# Nanobody variants against a PTS EIIB type-3 domain-containing protein

The target is a PTS EIIB type-3 domain-containing protein from Lactobacillales.

Target sequence: MKKALIICAGGMSSSVIAKKTTEYLQGKGQEIELDATSASQGATTIAKDEYDLYLVSPQTKMYFANLEKAANKTNKPIVNIPPQAYVPIPMGIEKMGKLVEENI

Starting nanobody, numbered sequentially along the chain: QVQLVESGGGVVQPGRSLRLSCAASWFSFSHFMVGWYRQAPGKQRELVASITSKGGSTNYADSVKGRFTISRDNSKNTMYLQMNSLKPEDTAVYYCAKFLYRSETEASYWGQGTQVTVSS

This is the structural model for those sequences.
Amino acid sequence: MKKALIICAGGMSSSVIAKKTTEYLQGKGQEIELDATSASQGATTIAKDEYDLYLVSPQTKMYFANLEKAANKTNKPIVNIPPQAYVPIPMGIEKMGKLVEENI
Amino acid sequence: QVQLVESGGGVVQPGRSLRLSCAASWFSFSHFMVGWYRQAPGKQRELVASITSKGGSTNYADSVKGRFTISRDNSKNTMYLQMNSLKPEDTAVYYCAKFLYRSETEASYWGQGTQVTVSS
Repeated sequence: MKKALIICAGGMSSSVIAKKTTEYLQGKGQEIELDATSASQGATTIAKDEYDLYLVSPQTKMYFANLEKAANKTNKPIVNIPPQAYVPIPMGIEKMGKLVEENI
Repeated sequence: QVQLVESGGGVVQPGRSLRLSCAASWFSFSHFMVGWYRQAPGKQRELVASITSKGGSTNYADSVKGRFTISRDNSKNTMYLQMNSLKPEDTAVYYCAKFLYRSETEASYWGQGTQVTVSS
């Protein structure tokens, strides 16, 4: 099981997107699970090295450089989420799933 | 979102050189294979050169072997294409490309491109 982590501003949107994207990917036969955490926990969570891919939400883009430093120390990829993929509707979830597949 | 910005294109005479640059942002550049594609008028986009994430291996189209050199500087998030002995056949829009993670064959993002024109 591969795991991806959304790093977000907080709130319910990231948890919903993580859950729906997990369901979308597993429905396609991919063994991938998404979790979410806040930007304040981002570097600490990355340092635990429990994930295969990090995804930075549009609202937390300003933290990308610092989060990248943490991801590089554990040799894991990190990418920014385009706004169109960060919407909990079918089209957004599909774009989020494709982003994960291309980078995990 | 992933951003790739090409520069260094221009109009040059046959036999001259150009150096293309590609600035990358919003993804961890050092984890991905990158490359240069080109598209001449009326033709399909084709791979010109690619380089592994750490720079240990390169691949070139037969038509450019010995004339073009791809390189990368992961500390600057930048990839380069040194193009020597340019021919009219090299005229194309050149695109910087990011590959799928751990893929050596499939690009997923391209920049807007930079025009290279080789003519007398």

All structures and binding effects here come from computation, not measurement.

## S28I+H31E

Does S28I+H31E, in the binder's CDR1, affect binding to the target?

Prediction: It seems to, and binding weakens sharply. In the starting design, S28 rests against target E68 and hydrogen-bonds to the backbone of target I78. H31 nestles among target N72, N75, K76 and P77, hydrogen-bonding to N75. The candidate has no reliable pose. A bulkier isoleucine or a charged glutamate could disturb this fit.

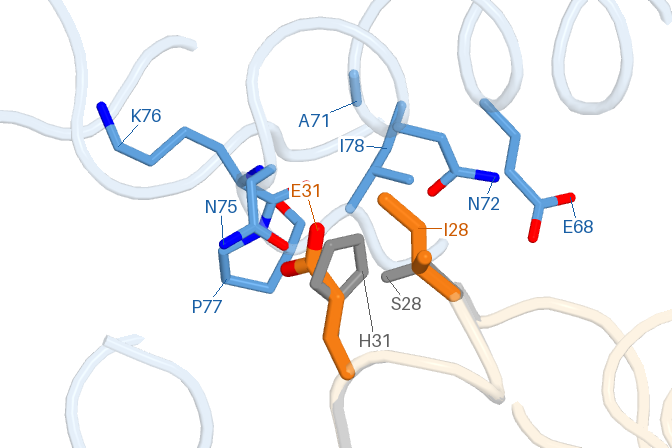
S28I+H31E overlaid on the earlier pose, with old side chains gray, new ones orange, and target residues, including E68, N75 and I78, blue. In every panel, a dashed line is a polar contact in that particular model; a bond that most other predictions lack is treated as absent in the text.

## W26E+F29E

What does W26E+F29E do to affinity for the target?

Prediction: It lowers it greatly. In CDR1, W26 lies against target K61 and F64 and pairs its backbone with that of target N80, while F29 only grazes target E68. The candidate cannot be placed with confidence. Lost aromatic packing and repulsion from target E68 are both plausible causes.

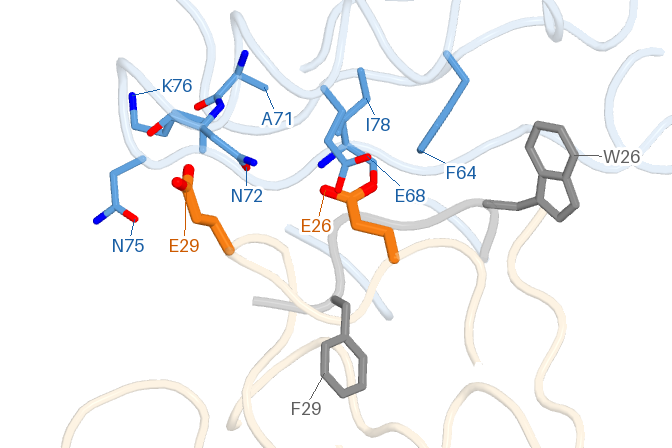
W26E+F29E overlaid on the earlier pose, with target F64, E68 and N72.

## L100I+Y109R

What happens to binding with the CDR3 changes L100I+Y109R?

Prediction: It likely goes up. Isoleucine touches target E102 as leucine does. Y109 has no stable target contact, whereas R109 forms a salt bridge with target E102. That charge pair is a reasonable explanation, though the two changes are not separated. This candidate becomes the running best.

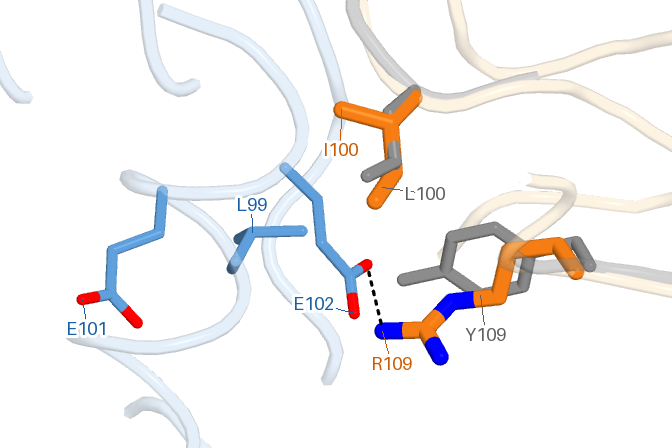
L100I+Y109R with target L99, E101 and E102.

## F27R+F29N

Is the F27R+F29N candidate a better binder, a worse binder, or equivalent?

Prediction: A much worse binder. In the running best, F27 of CDR1 sits against target V79. With both phenylalanines replaced by polar residues, no dependable pose emerges. Arginine probably suits the hydrophobic valine poorly, and F29 may help shape its own loop.

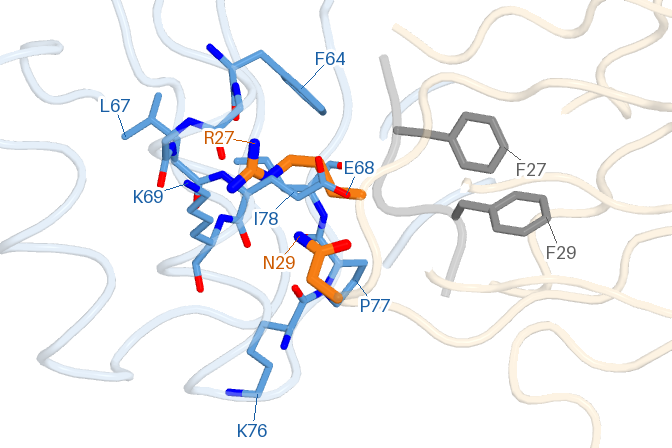
F27R+F29N overlaid on the earlier pose, with target F64, E68 and I78.

## W26E+F29Y

Does W26E+F29Y alter how the binder holds the target?

Prediction: Apparently so, as binding becomes far weaker. E26 keeps the backbone bond to target N80, adds a hydrogen bond to it, and forms a salt bridge with target K61. Y29 still only skims target E68. However, the tryptophan's packing is gone, as is binder Q1's backbone hydrogen bond to target N80. The new polar contacts seem a poor exchange.

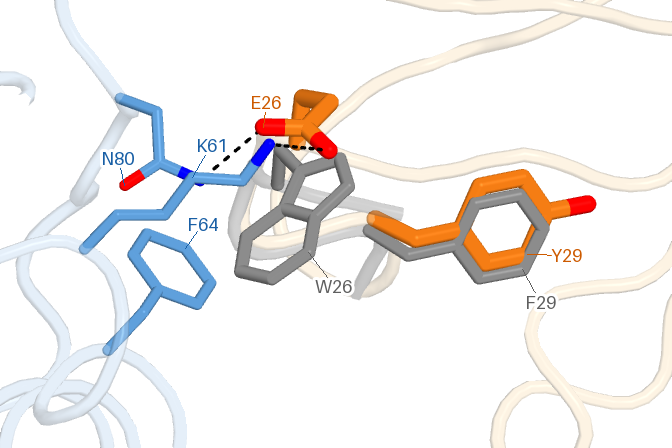
W26E+F29Y with target K61, F64 and N80.

## I100L+R109H

What does I100L+R109H do to affinity?

Prediction: It lowers it. The restored leucine stays against target E102, but H109 hardly reaches that residue and the salt bridge disappears. Histidine, shorter than arginine and mostly neutral, is presumably a poorer partner for a carboxylate.

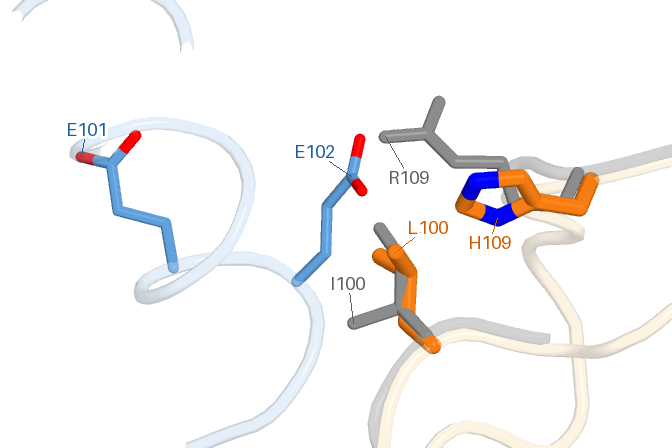
I100L+R109H with target E101 and E102.

## W26I+H31S

What happens to binding in the W26I+H31S candidate?

Prediction: It likely drops steeply. Both CDR1 side chains shrink, and no trustworthy pose results. Isoleucine may cover target K61 and F64 less well than tryptophan, and serine may be too short to fill histidine's place around target N75.

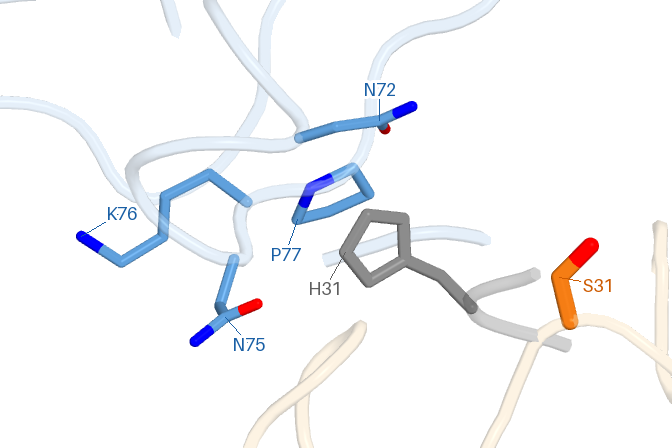
H31S with target N72, N75, K76 and P77.

## F29K+R109Y

Does F29K+R109Y make the binder better, worse, or equivalent?

Prediction: Far worse. The candidate's placement is uncertain, but tyrosine cannot keep arginine's salt bridge to target E102. F29 makes only glancing contact with target E68, so any cost of lysine there may lie within CDR1 itself.

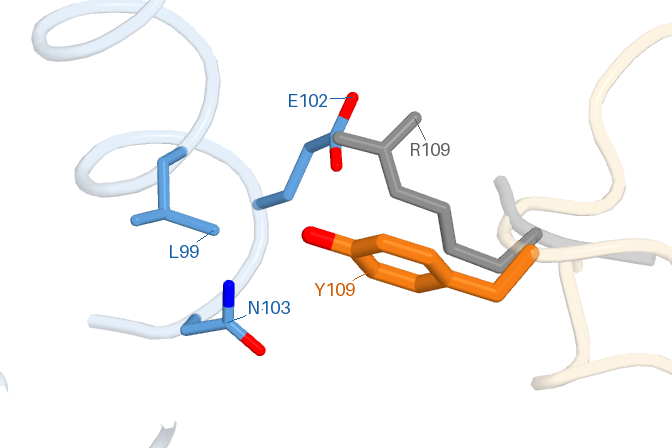
R109Y overlaid on the earlier pose, with target L99, E102 and N103.

## Y101S+S108R

Does Y101S+S108R, in CDR3, affect binding?

Prediction: It seems to, with binding greatly weakened. Y101 spreads across target P77, N103 and I104 and makes a backbone hydrogen bond with target E102, which binder S108 also touches. No convincing pose is found for the candidate. Serine probably gives up the ring's packing, and arginine may be too large at 108 despite its complementary charge.

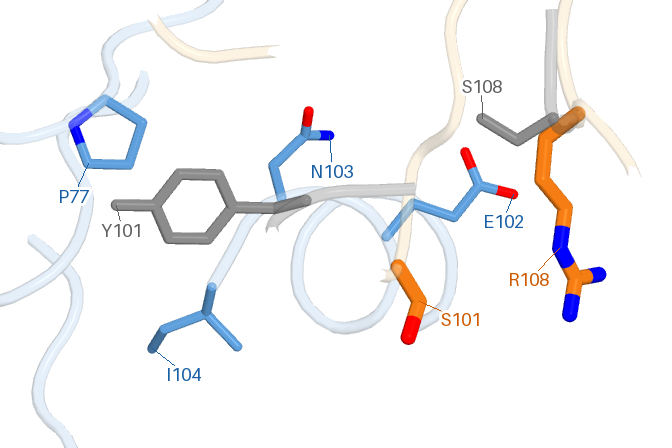
Y101S+S108R overlaid on the earlier pose, with target P77 and E102 to I104.

## F27L+F29V

What does F27L+F29V do to affinity?

Prediction: It lowers it sharply. Both positions stay hydrophobic, yet the binder has no well-defined pose. Hydrophobicity alone appears insufficient: a ring may be needed at 27 against target V79, at 29 to support CDR1, or at both.

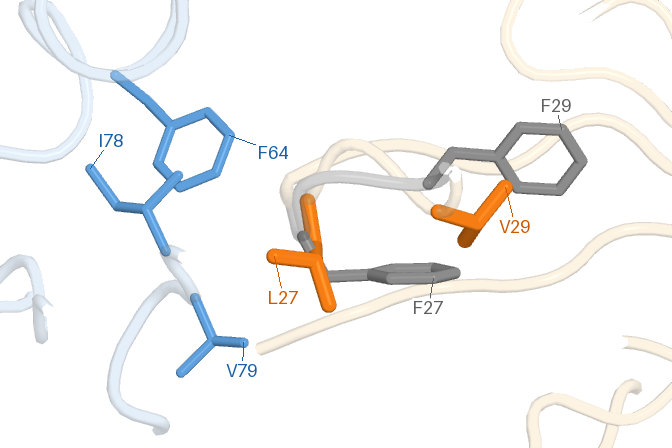
F27L+F29V overlaid on the earlier pose, with target F64, I78 and V79.

## G56S+I100N

What happens to binding in the G56S+I100N candidate?

Prediction: It likely rises. Position 56, in CDR2, makes no lasting target contact as glycine or serine, and N100 leans on target E102 as isoleucine does. The contacts do not explain the gain or show which change supplies it. Both join R109 in the running best.

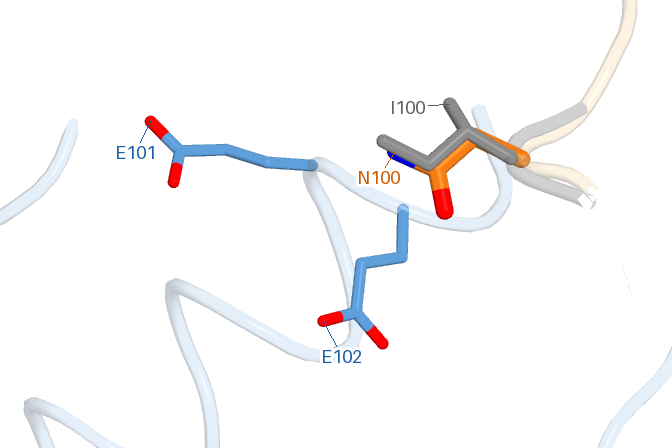
I100N with target E101 and E102.

## S28T+R109Y

Is the S28T+R109Y candidate better, worse, or equivalent?

Prediction: A far worse binder. T28 keeps serine's contacts and adds packing against target I78, while binder H31 loses target P77. Y109 touches target E102 and hydrogen-bonds to it and to target N103, but the salt bridge is gone. The added contacts seemingly cannot offset the lost charge pair, a shift in CDR1, or both.

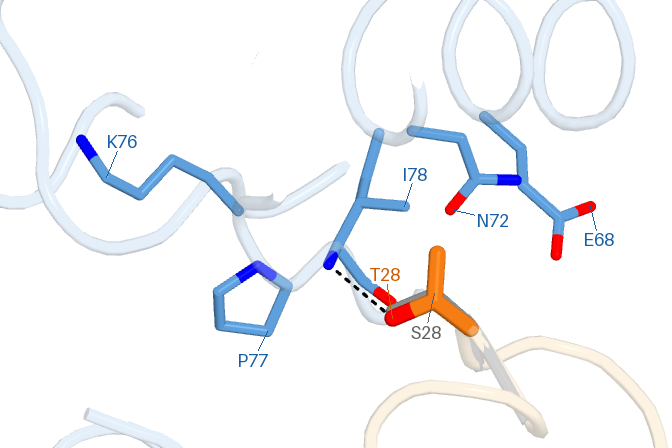
S28T with target E68, P77 and I78.

## H31V+Y101A

Does H31V+Y101A influence binding?

Prediction: It appears to, and binding is much weaker. Of histidine's partners, V31 keeps only target P77. A101 holds its backbone bond and still touches target N103 and I104, but loses target P77, and binder S28 slips off target E68. Binder W26, K54 and R102 gain contacts with target N80, N75 and I104, respectively, which apparently cannot replace the two rings.

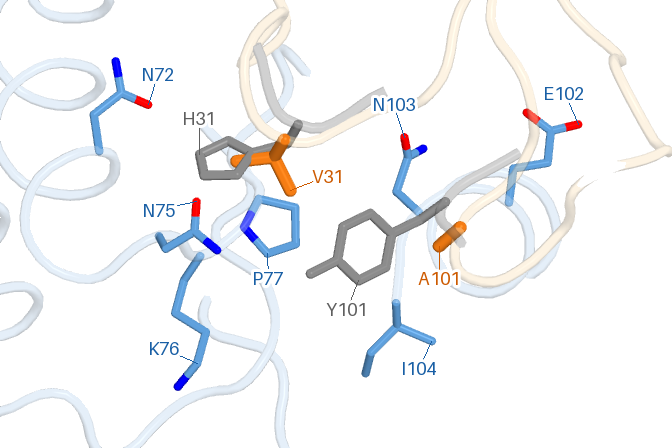
H31V+Y101A with target N75, P77, N103 and I104.

## H31V+Y101G

What does H31V+Y101G do to affinity?

Prediction: It reduces it greatly. Both of these rings beside target P77 are again removed, and now the pose is unreliable. Glycine lacks even alanine's methyl group and may loosen the CDR3 backbone that bonds to target E102.

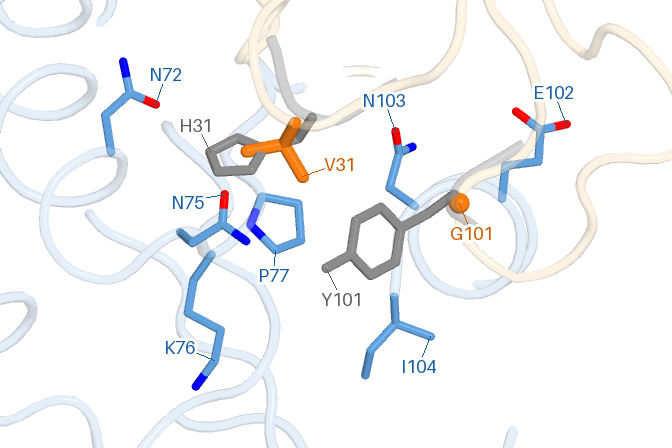
H31V+Y101G with target N75, P77, E102 and I104.

## N100K+R102Y

What happens to binding with N100K+R102Y in the binder's CDR3?

Prediction: It likely falls a long way. K100 touches target E102, as asparagine does, without forming a salt bridge. Binder R102 has no steady partner, whereas Y102 meets target I104. These contacts leave the loss unexplained.

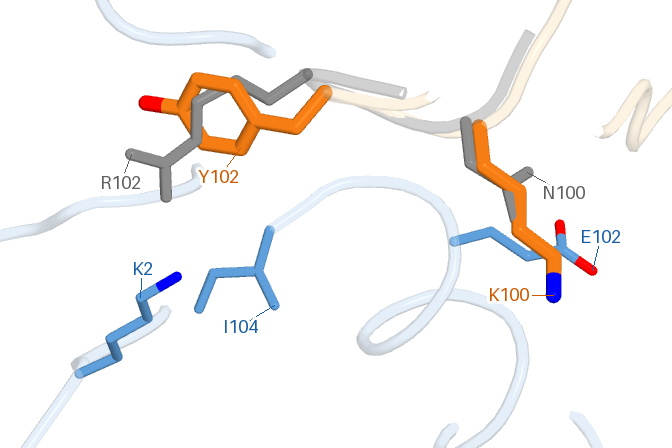
N100K+R102Y with target K2, E102 and I104.

## W26T+K54G

Does W26T+K54G give a better, worse, or equivalent binder?

Prediction: A much worse one. No pose is well supported. Threonine is probably too small to replace tryptophan against target K61 and F64. K54, in CDR2, merely brushes target N75, though its replacement could also contribute.

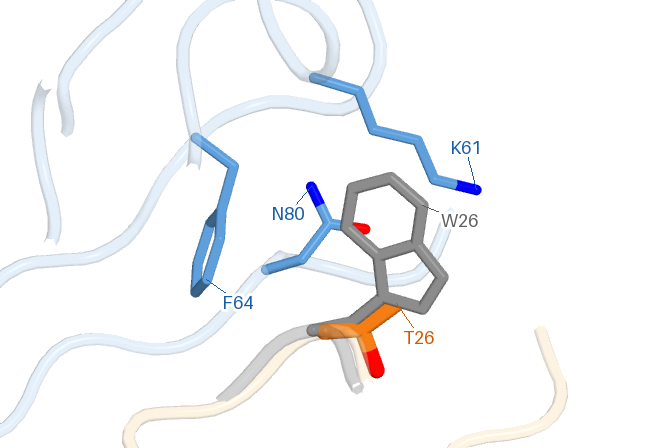
W26T overlaid on the earlier pose, with target K61, F64 and N80.

## S28T+Y101G

Does S28T+Y101G affect binding?

Prediction: It seems to weaken it severely. The candidate cannot be positioned reliably. Glycine removes the ring that covers target P77, N103 and I104, a plausible cause, but threonine's extra methyl near target I78 may share the blame.

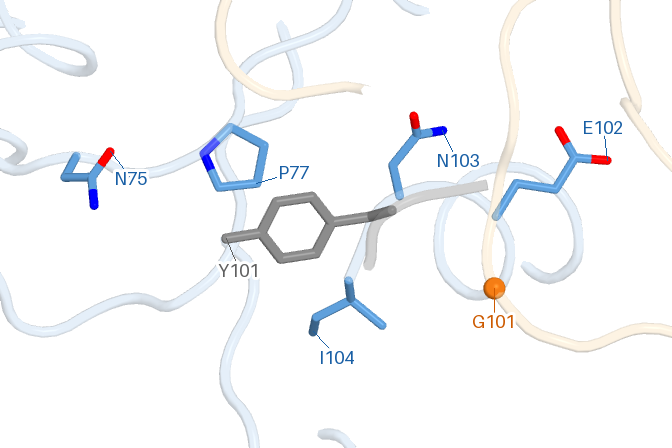
Y101G overlaid on the earlier pose, with target P77, N103 and I104.

## W26G+S28T

What does W26G+S28T do to affinity?

Prediction: It cuts it steeply. G26 retains the backbone bond with target N80 but loses the packing against target K61 and F64. T28 keeps serine's bonds and again presses on target I78, while binder H31 again loses target P77. Backbone pairing alone seems too little to anchor CDR1 well.

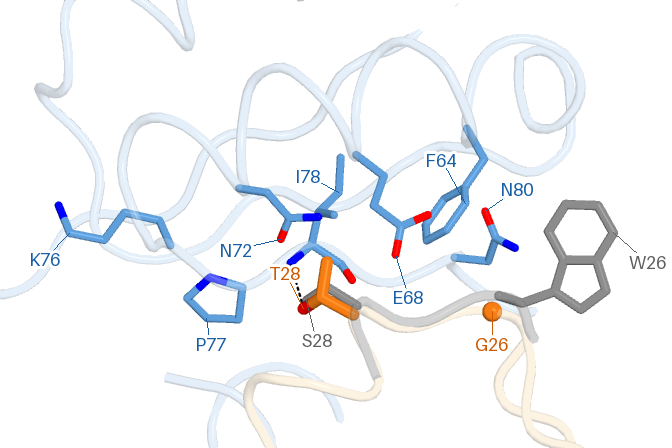
W26G+S28T with target F64, E68, I78 and N80.

## G56S+L100N+Y109R

The overall best carries G56S+L100N+Y109R relative to the start. It is predicted to bind far better than the start, with a confidently modelled interface.

Final sequence: QVQLVESGGGVVQPGRSLRLSCAASWFSFSHFMVGWYRQAPGKQRELVASITSKGSSTNYADSVKGRFTISRDNSKNTMYLQMNSLKPEDTAVYYCAKFNYRSETEASRWGQGTQVTVSS

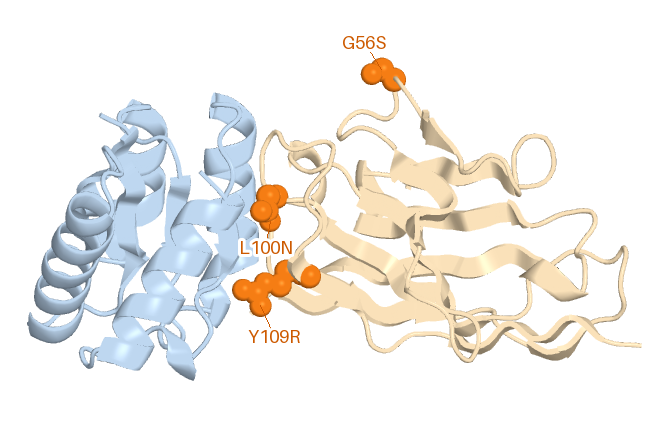
The whole final complex, with the target pale blue, the binder pale orange, and side chains that differ from the start as orange spheres.

The predictions favor a CDR1 that pairs its backbone with target I78 and N80 and surrounds those bonds with rings: W26 against target K61 and F64, F27 against target V79, and H31 beside target N75 and P77. They also favor keeping the small S28 and, despite its scant contact, F29. Binder F32 and K98 contact target N103 but are never varied.

In CDR3, the predictions favor aromatic Y101 across target P77, N103 and I104, and the long, positive R109 opposite target E102. The best design also places neutral, polar N100 and S108 against that glutamate.

Because every candidate carries two changes, these single-position preferences are inferences. The predictions argue against shrinking the interface rings, adding charge to CDR1, or trading away the salt bridge at 109, even when the replacement brings new hydrogen bonds.